# Mutating a minibinder against a putative restriction endonuclease domain-containing protein

The target was a bacterial putative restriction endonuclease domain-containing protein.

Target sequence: MLLELNQIIVPPGQQLLLKNVSWQMYENILSELGEGRAARINYYQGMLEIVTPLPEHEIGKVMIGDLVKALLEELDIDFWSLASTTFKNEAMAAGVEADDCFYIQNEAVIRGKKRIDLTVDPPPDLAIEIDITSRTRFNNYEALGVSELWRYGSDTEVVVRLKSCLALCCSHE

Starting minibinder: MSERELFRRSVEALFANARQFMDELDALGLFAAHKVRRVNRAIDRQRRKVLRQFRREVRALKRQ

Predicted complex (target, then binder):
Amino acid sequence: MLLELNQIIVPPGQQLLLKNVSWQMYENILSELGEGRAARINYYQGMLEIVTPLPEHEIGKVMIGDLVKALLEELDIDFWSLASTTFKNEAMAAGVEADDCFYIQNEAVIRGKKRIDLTVDPPPDLAIEIDITSRTRFNNYEALGVSELWRYGSDTEVVVRLKSCLALCCSHE
Amino acid sequence: MSERELFRRSVEALFANARQFMDELDALGLFAAHKVRRVNRAIDRQRRKVLRQFRREVRALKRQ
Repeated sequence: MLLELNQIIVPPGQQLLLKNVSWQMYENILSELGEGRAARINYYQGMLEIVTPLPEHEIGKVMIGDLVKALLEELDIDFWSLASTTFKNEAMAAGVEADDCFYIQNEAVIRGKKRIDLTVDPPPDLAIEIDITSRTRFNNYEALGVSELWRYGSDTEVVVRLKSCLALCCSHE
Repeated sequence: MSERELFRRSVEALFANARQFMDELDALGLFAAHKVRRVNRAIDRQRRKVLRQFRREVRALKRQ
């Protein structure tokens, strides 16, 4: 039996999990769904996740982004934000669409780029995840080498830190 | 708990975490005290801004 992606509905606040998804199939799904979709697509070692955020997600995304910018500006730390971007690496079998992301250590290298290729570009130093409905994406960020993850969810208040990028950026030993 | 109240609590937890994070950075001694104070004031300003926006959204829904 064949399913087409346009037959699949993931209601707001819900997720769909697909197992045994090859990297090539993940790439095909991303290509077919395109950009500008409401649903977010994440992938880790054969598991693909389709998540449709709640409408409240956009308010939280803007406010968290504004908070991060305010923190970095008050600390006199240069940064470059790429907002919602898909980060993926075939060698790590990982792909994630963050709600927001910031380059801090590598801001100068990335400044001005619109698209990121993790085979030649560094991962972001900080990613933001508003996980009101799902908690499945931690391993993707770690596998992709993201230094710090700020994650906020409906049932648990969690700041998951892979390592403190602010301490690294500001340390002179 | 309603979806709106759950969202509100998540946003408040965000700002509590930001303050806790700044307490941890302050303990490391990486930043001057005046910078830490400025950041904490910015966190408080953002919190008030978020709560104002939330009250506007609730008010708009009551008019429907």

All structures and binding outcomes described here were computed, and none was measured in an assay.

## Step 1: Leu28Lys

Leu28 sat near the end of the binder's first helix and had no assignable partner, since the starting design had no well-defined position on the target. With lysine there, predicted binding was unchanged. Trading a hydrophobic side chain for a positive charge left the docking unresolved, and the starting design remained the incumbent, the best so far.

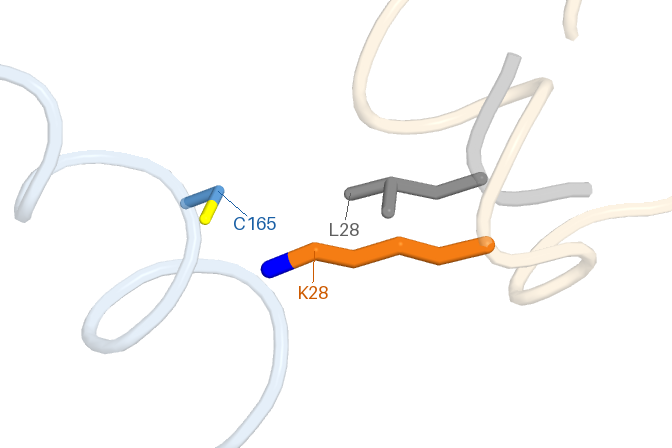
Leu28Lys is shown with target Cys165, with the old side chain in gray, the new one in orange and the target in blue. In every panel, a dashed line is a polar contact in that particular model; the text goes by what most predictions agree on, which may be fewer bonds.

## Step 2: Phe21His

Phe21, also on the binder's first helix and without reliable contacts, became histidine. The mutation brought neither a predicted gain nor a loss and was dropped. The smaller, more polar ring did not settle the binder onto any one site.

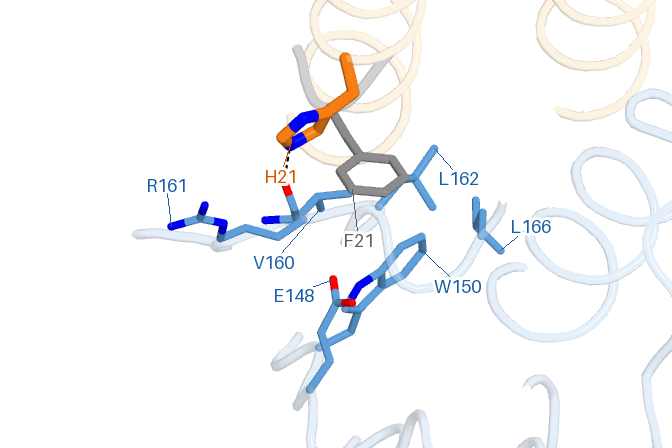
Phe21His is shown with target Glu148, Trp150, Val160, Arg161, Leu162 and Leu166.

## Step 3: Ala13Val

Valine added two methyl groups to binder Ala13, a first-helix residue whose partners were likewise undefined. Predicted affinity stayed about level, so alanine was retained. The valine made no lasting contact with the target, which suggested that its extra bulk had nothing to rest against.

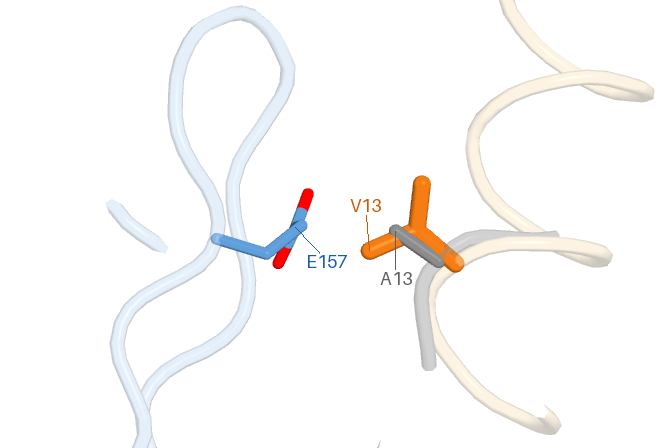
Ala13Val is shown with target Glu157.

## Step 4: Leu6Ile

Near the binder's N terminus, Leu6, with no identifiable partner, was exchanged for its isomer isoleucine. Predicted binding was much the same, and the incumbent stood. Moving the branch point of the side chain left the binder's placement uncertain.

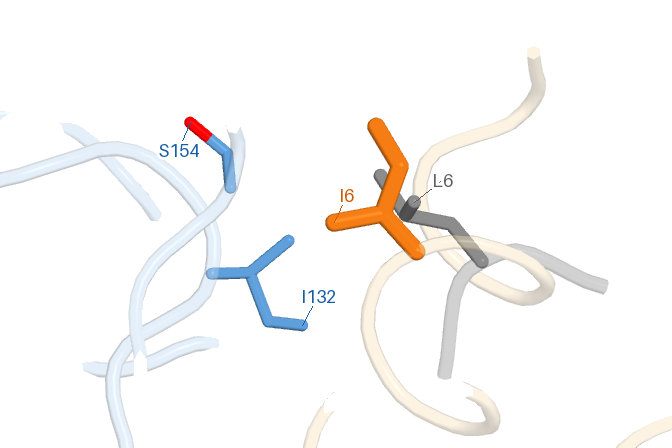
Leu6Ile is shown with target Ile132 and Ser154.

## Step 5: Val50Gly

This mutation removed the side chain of Val50, on the binder's second helix, where no contacts could yet be assigned. The result was a predicted gain, and Gly50 was carried forward.

The binder now adopted a defined pose, with the glycine just grazing target Met63. Glycine usually costs helix stability, so the benefit was probably steric: the branched valine may have kept the binder from lying close to this target helix.

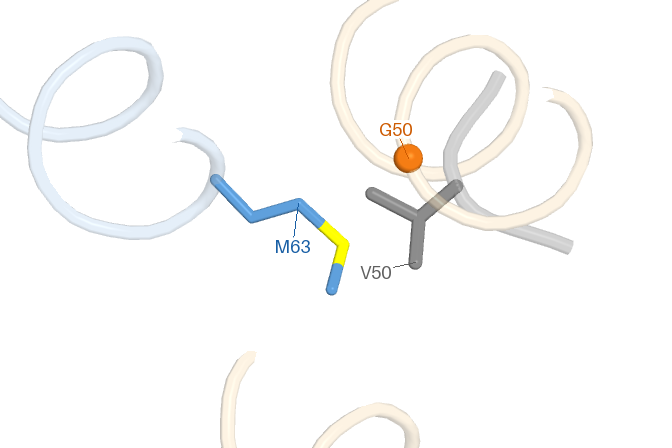
Val50Gly is shown with target Met63.

## Step 6: Gln46Ser

One turn earlier on the second helix, binder Gln46 lay against target Asp66 and Ala70. Shortening it to serine reduced predicted binding, and glutamine stayed.

The serine variant no longer docked in a definite way. Serine was probably too short to reach the surface that glutamine covered, and its weaker preference for helices may have mattered so close to binder Gly50.

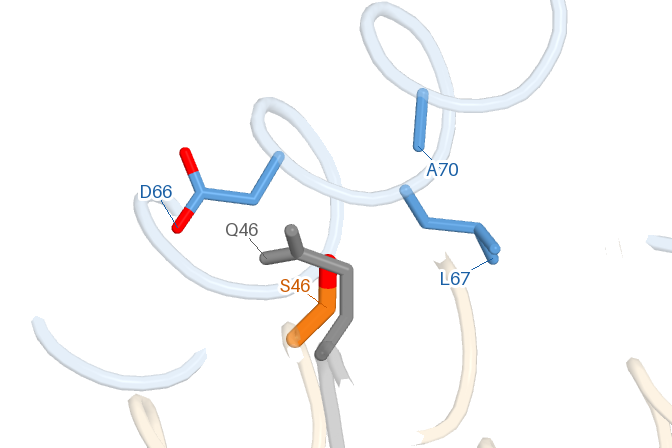
Gln46Ser is shown with target Asp66, Leu67 and Ala70.

## Step 7: Val39Ala

Val39, on the binder's second helix, rested on target Glu74 and Leu75 and was trimmed to alanine. Predicted affinity increased, making this variant the incumbent.

The alanine only brushed target Leu71, Glu74 and Leu75, but nearby binder residues engaged: Phe31 met target Ile77, Lys35 met target Asp76, and Arg38 met target Glu74. Farther off, binder Glu3 moved away from the like charge of target Glu56, while binder Phe7 and Ala18 let go of target Ile59 and Leu67, respectively. The smaller residue plausibly allowed the binder's connecting loop and the start of its second helix to sit closer.

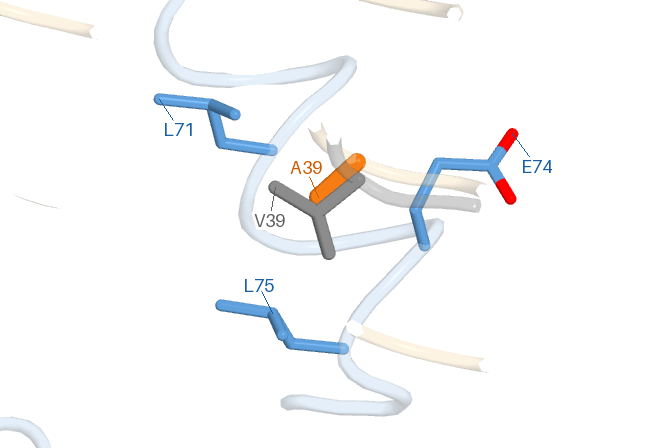
Val39Ala is shown with target Leu71, Glu74 and Leu75.

## Step 8: Phe21Tyr

In the incumbent, binder Phe21 lay against target Leu162, Lys163 and Leu166. Adding a hydroxyl to make tyrosine improved predicted binding, and the mutation was kept.

The pose shifted, and the tyrosine hydrogen-bonded to target Glu148 while its ring contacted Glu148, Trp150 and Leu166. Binder Asn17 reached target Val158, and binder Phe7 exchanged target Glu56 for Tyr152. Against this, binder Phe54 left target Ile59, and binder Glu3 again approached target Glu56. The likely advantage was a large ring that could also donate a hydrogen bond to a carboxylate. Histidine had offered less reach, although it was tried before the binder had a settled pose.

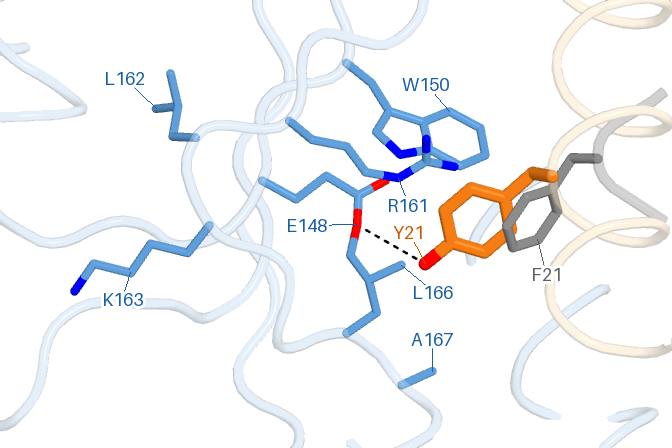
Phe21Tyr is shown with target Glu148, Trp150, Arg161, Leu162, Lys163, Leu166 and Ala167.

## Step 9: Gln46Glu

Binder Gln46, by now touching target Asp66, Leu67 and Ala70, was replaced with glutamate. Predicted binding did not move appreciably, and the incumbent was retained.

Glutamate kept the same partners, despite bringing a negative charge close to target Asp66. Taken with the serine result, this suggested that side-chain length or helix preference mattered more here than charge.

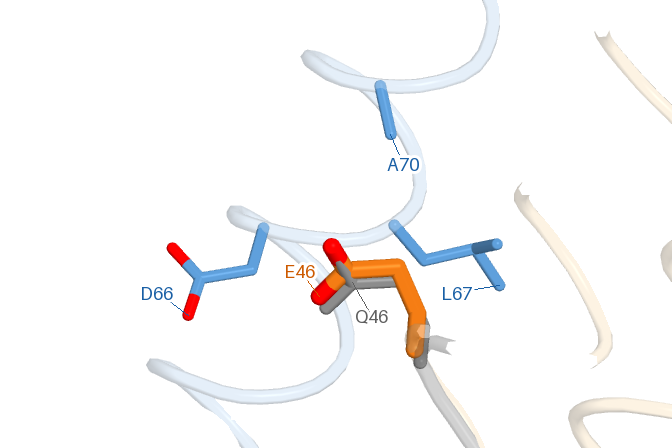
Gln46Glu is shown with target Asp66, Leu67 and Ala70.

## Step 10: Ala16Ile + Asn17Thr + Leu25Val

Three β-branched residues entered the binder's first helix together. Ala16 had lacked a regular partner, Asn17 had touched target Val158, and Leu25 had touched target Leu168. The combination left predicted affinity about where it was and was not adopted.

The binder nevertheless docked differently, with Thr17 on target Leu67, Val25 on target Ile59, and Ile16 still unengaged. Because the whole pose changed, the effect of each mutation could not be separated.

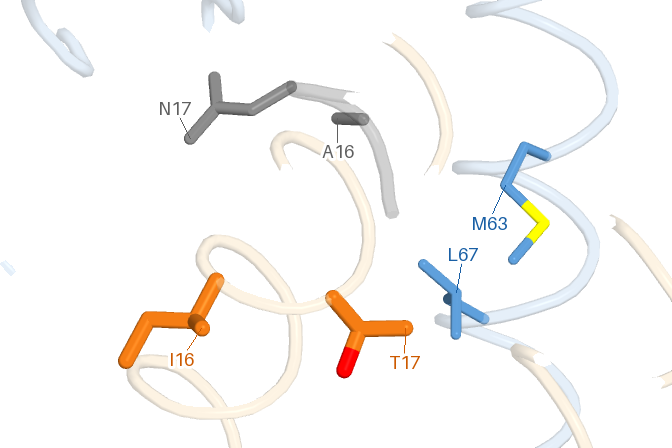
Ala16Ile and Asn17Thr are shown with target Met63 and Leu67, with the old binder laid onto the new pose.

## Step 11: Phe15Tyr

Phe15, on the binder's first helix, covered target Met63 and Leu67. Tyrosine in its place gave no predicted gain or loss, so phenylalanine stayed.

The ring held the same partners, and its hydroxyl found no hydrogen bond, probably because these neighbors were nonpolar. Binder Phe7, Phe54 and Leu61 picked up target Glu56, Ile59 and Pro55, respectively, and binder Glu3 drew away from target Glu56, all without evident benefit.

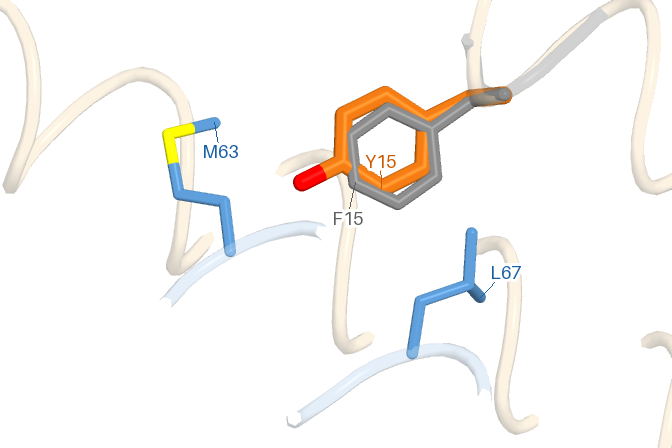
Phe15Tyr is shown with target Met63 and Leu67.

## Step 12: Phe54Leu

Phe54, on the binder's second helix, had no persistent target contact when it was changed to leucine. Predicted binding was unaffected, and the mutation was set aside. Leucine was equally disengaged, consistent with a position that contributed little in this pose.

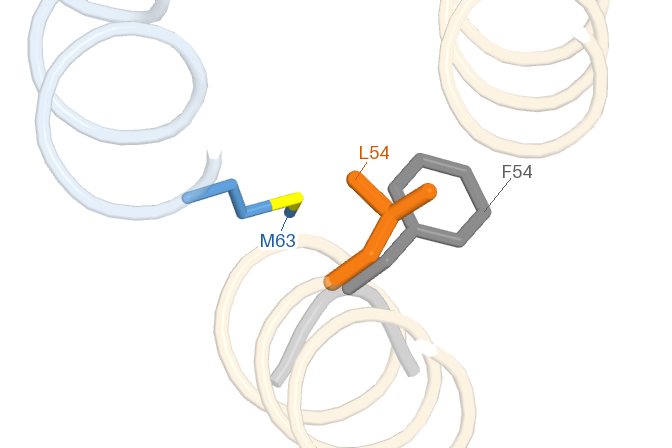
Phe54Leu is shown with target Met63.

## Step 13: Glu57Phe

Toward the end of the second helix, binder Glu57 touched target Ile59 and was replaced with phenylalanine. Predicted affinity held steady, leaving the incumbent in place.

The ring spread across target Pro55, Glu56 and Ile59. The added contact did not explain the flat result, though this edge of the interface may have been too exposed to bury a ring usefully.

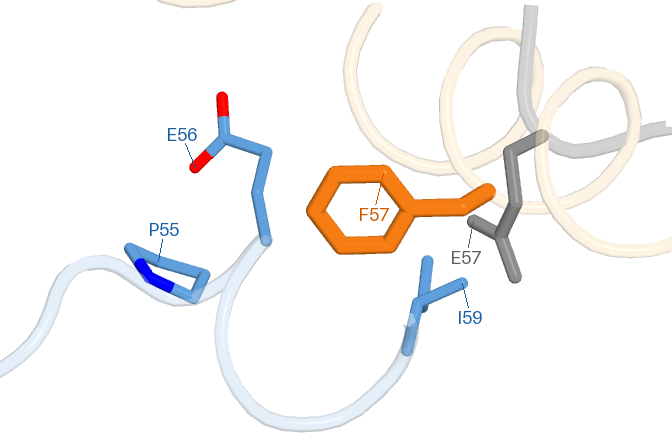
Glu57Phe is shown with target Pro55, Glu56 and Ile59.

## Step 14: Ser10Trp

Ser10, on the binder's first helix, lay against target Tyr152 and hydrogen-bonded to the backbone of Gly153. Substituting tryptophan left predicted binding essentially unchanged, and serine was kept.

The indole reached target Gly60, Ile64, Ile132, Tyr152 and Gly153, but the hydrogen bond disappeared and binder Phe7 lost target Tyr152. The new packing may simply have paid for what it displaced.

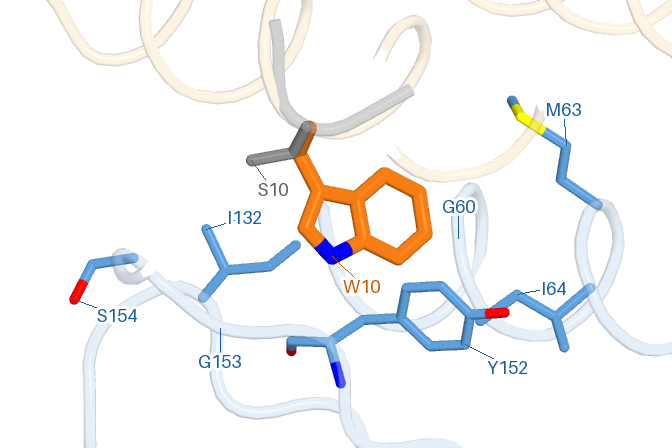
Ser10Trp is shown with target Gly60, Met63, Ile64, Ile132, Tyr152, Gly153 and Ser154.

## Step 15: Asn17Tyr

Binder Asn17, resting on target Val158 from the middle of the first helix, became tyrosine. The variant was on a par with the incumbent in predicted affinity and was not carried forward.

Tyrosine contacted target Trp150, Val158 and Val159 and hydrogen-bonded to Arg161, while binder Phe54 regained target Ile59. The contacts gave no clear reason why this brought no advantage.

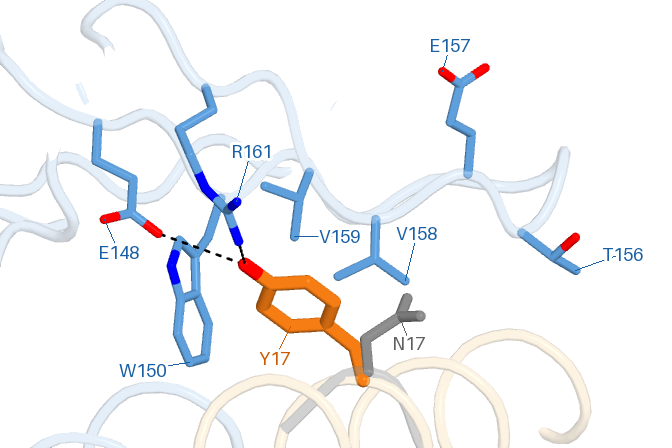
Asn17Tyr is shown with target residues including Trp150, Val158, Val159 and Arg161.

## Step 16: Phe7Met + Gln46Glu + Arg47Glu

On the binder's first helix, Phe7 had touched target Ile59 and Tyr152. On the second, Gln46 had touched target Asp66, Leu67 and Ala70, while binder Arg47 had no consistent partner. Together the three mutations produced a predicted gain, and all entered the incumbent.

Binder Met7 settled on target Glu56 and His57, binder Glu46 stayed on target Leu67 and the like-charged Asp66, and binder Glu47 remained free. Binder Glu3 gained a hydrogen bond to target His57, and binder Arg9 formed a salt bridge with target Asp155. Binder Ser10 moved its hydrogen bond from the backbone of target Gly153 to that of Ser154, while binder Arg45 lost its salt bridge with target Glu74.

Flexible methionine may have let the start of the first helix seat better. Gln46Glu had been neutral alone, but neither of the other mutations was isolated, so the credit belonged to the set.

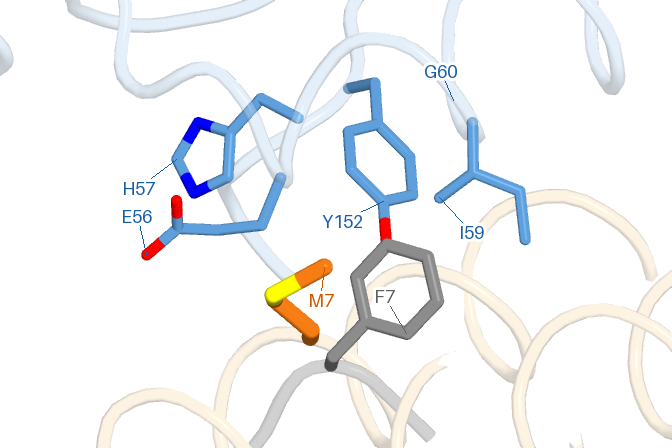
Phe7Met is shown with target Glu56, His57, Ile59, Gly60 and Tyr152.

## Step 17: Asn17Ser

Binder Asn17, still against target Val158, was shortened to serine. There was no real change in predicted binding, and asparagine remained.

Serine kept that contact, although binder Ser10 lost its hydrogen bond to the backbone of target Ser154. With both a larger and a smaller residue tolerated, position 17 appeared undemanding.

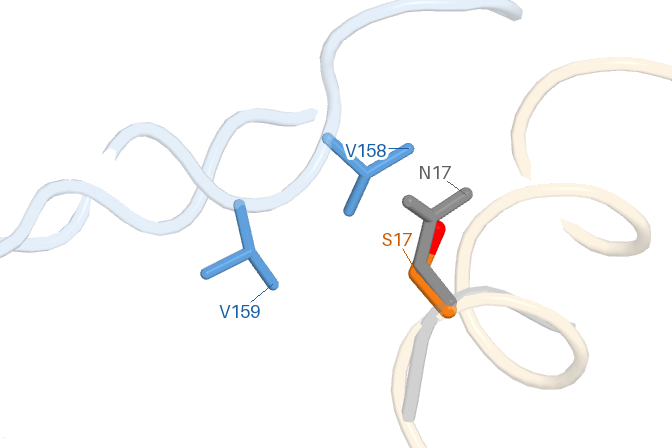
Asn17Ser is shown with target Val158 and Val159.

## Step 18: Leu6Glu

Binder Leu6, which only skimmed target Gly153, was changed to glutamate. Predicted affinity was about the same, and the incumbent stood.

The glutamate lay against target Ser154, while binder Ala13 and Phe15 lost contact with target Asp155 and Met63, respectively. Position 6 seemed peripheral enough to accept either a nonpolar or a charged side chain.

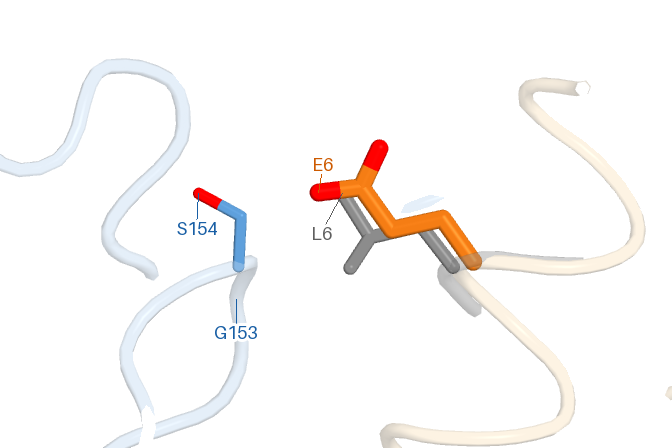
Leu6Glu is shown with target Gly153 and Ser154.

## The best design: Phe7Met + Phe21Tyr + Val39Ala + Gln46Glu + Arg47Glu + Val50Gly

The incumbent from step 16 was the best overall: MSERELMRRSVEALFANARQYMDELDALGLFAAHKVRRANRAIDREERKGLRQFRREVRALKRQ

Its predicted binding was far better than that of the starting design, and its interface was modelled with confidence.

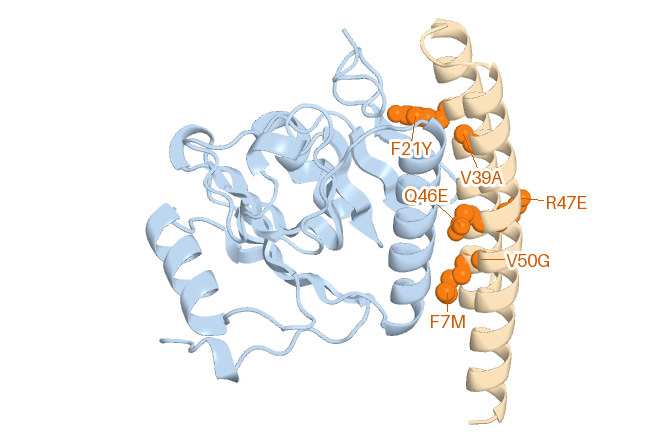
The final complex is shown with the target in pale blue, the binder in pale orange and the side chains that differ from the start as orange spheres.

## What the predictions favored

The modelled interface had a hydrophobic center. Binder Val11, Leu14, Phe15, Met22 and Ile43 covered the target's helical stretch of Met63, Ile64, Leu67, Leu71 and Leu75, and binder Leu14 and Ala18 met target Trp150. Binder Leu25, Leu30 and Phe31 gathered around target Cys169. Most of these positions were never varied, so their preference for nonpolar residues was inferred from the structure.

Polar contacts lined the edges, with salt bridges from binder Arg9 to target Asp155, binder Glu24 to target Arg161, and binder Lys49 to target Asp66. Binder Lys35 and Arg38 complemented the target's acidic Glu74 and Asp76 patch.

Among the binder positions tested, the predictions favored tyrosine at 21, pairing ring packing with a hydrogen bond to target Glu148, and small residues at 39 and 50, facing the target helix. They favored a long side chain at 46, either glutamine or glutamate, and methionine at 7 as part of a combination. They argued against valine at 39 or 50 and serine at 46. Large aromatic residues at 10, 17 and 57 added contacts without improving predicted binding, so making room for the helices to meet appeared more useful than adding bulk.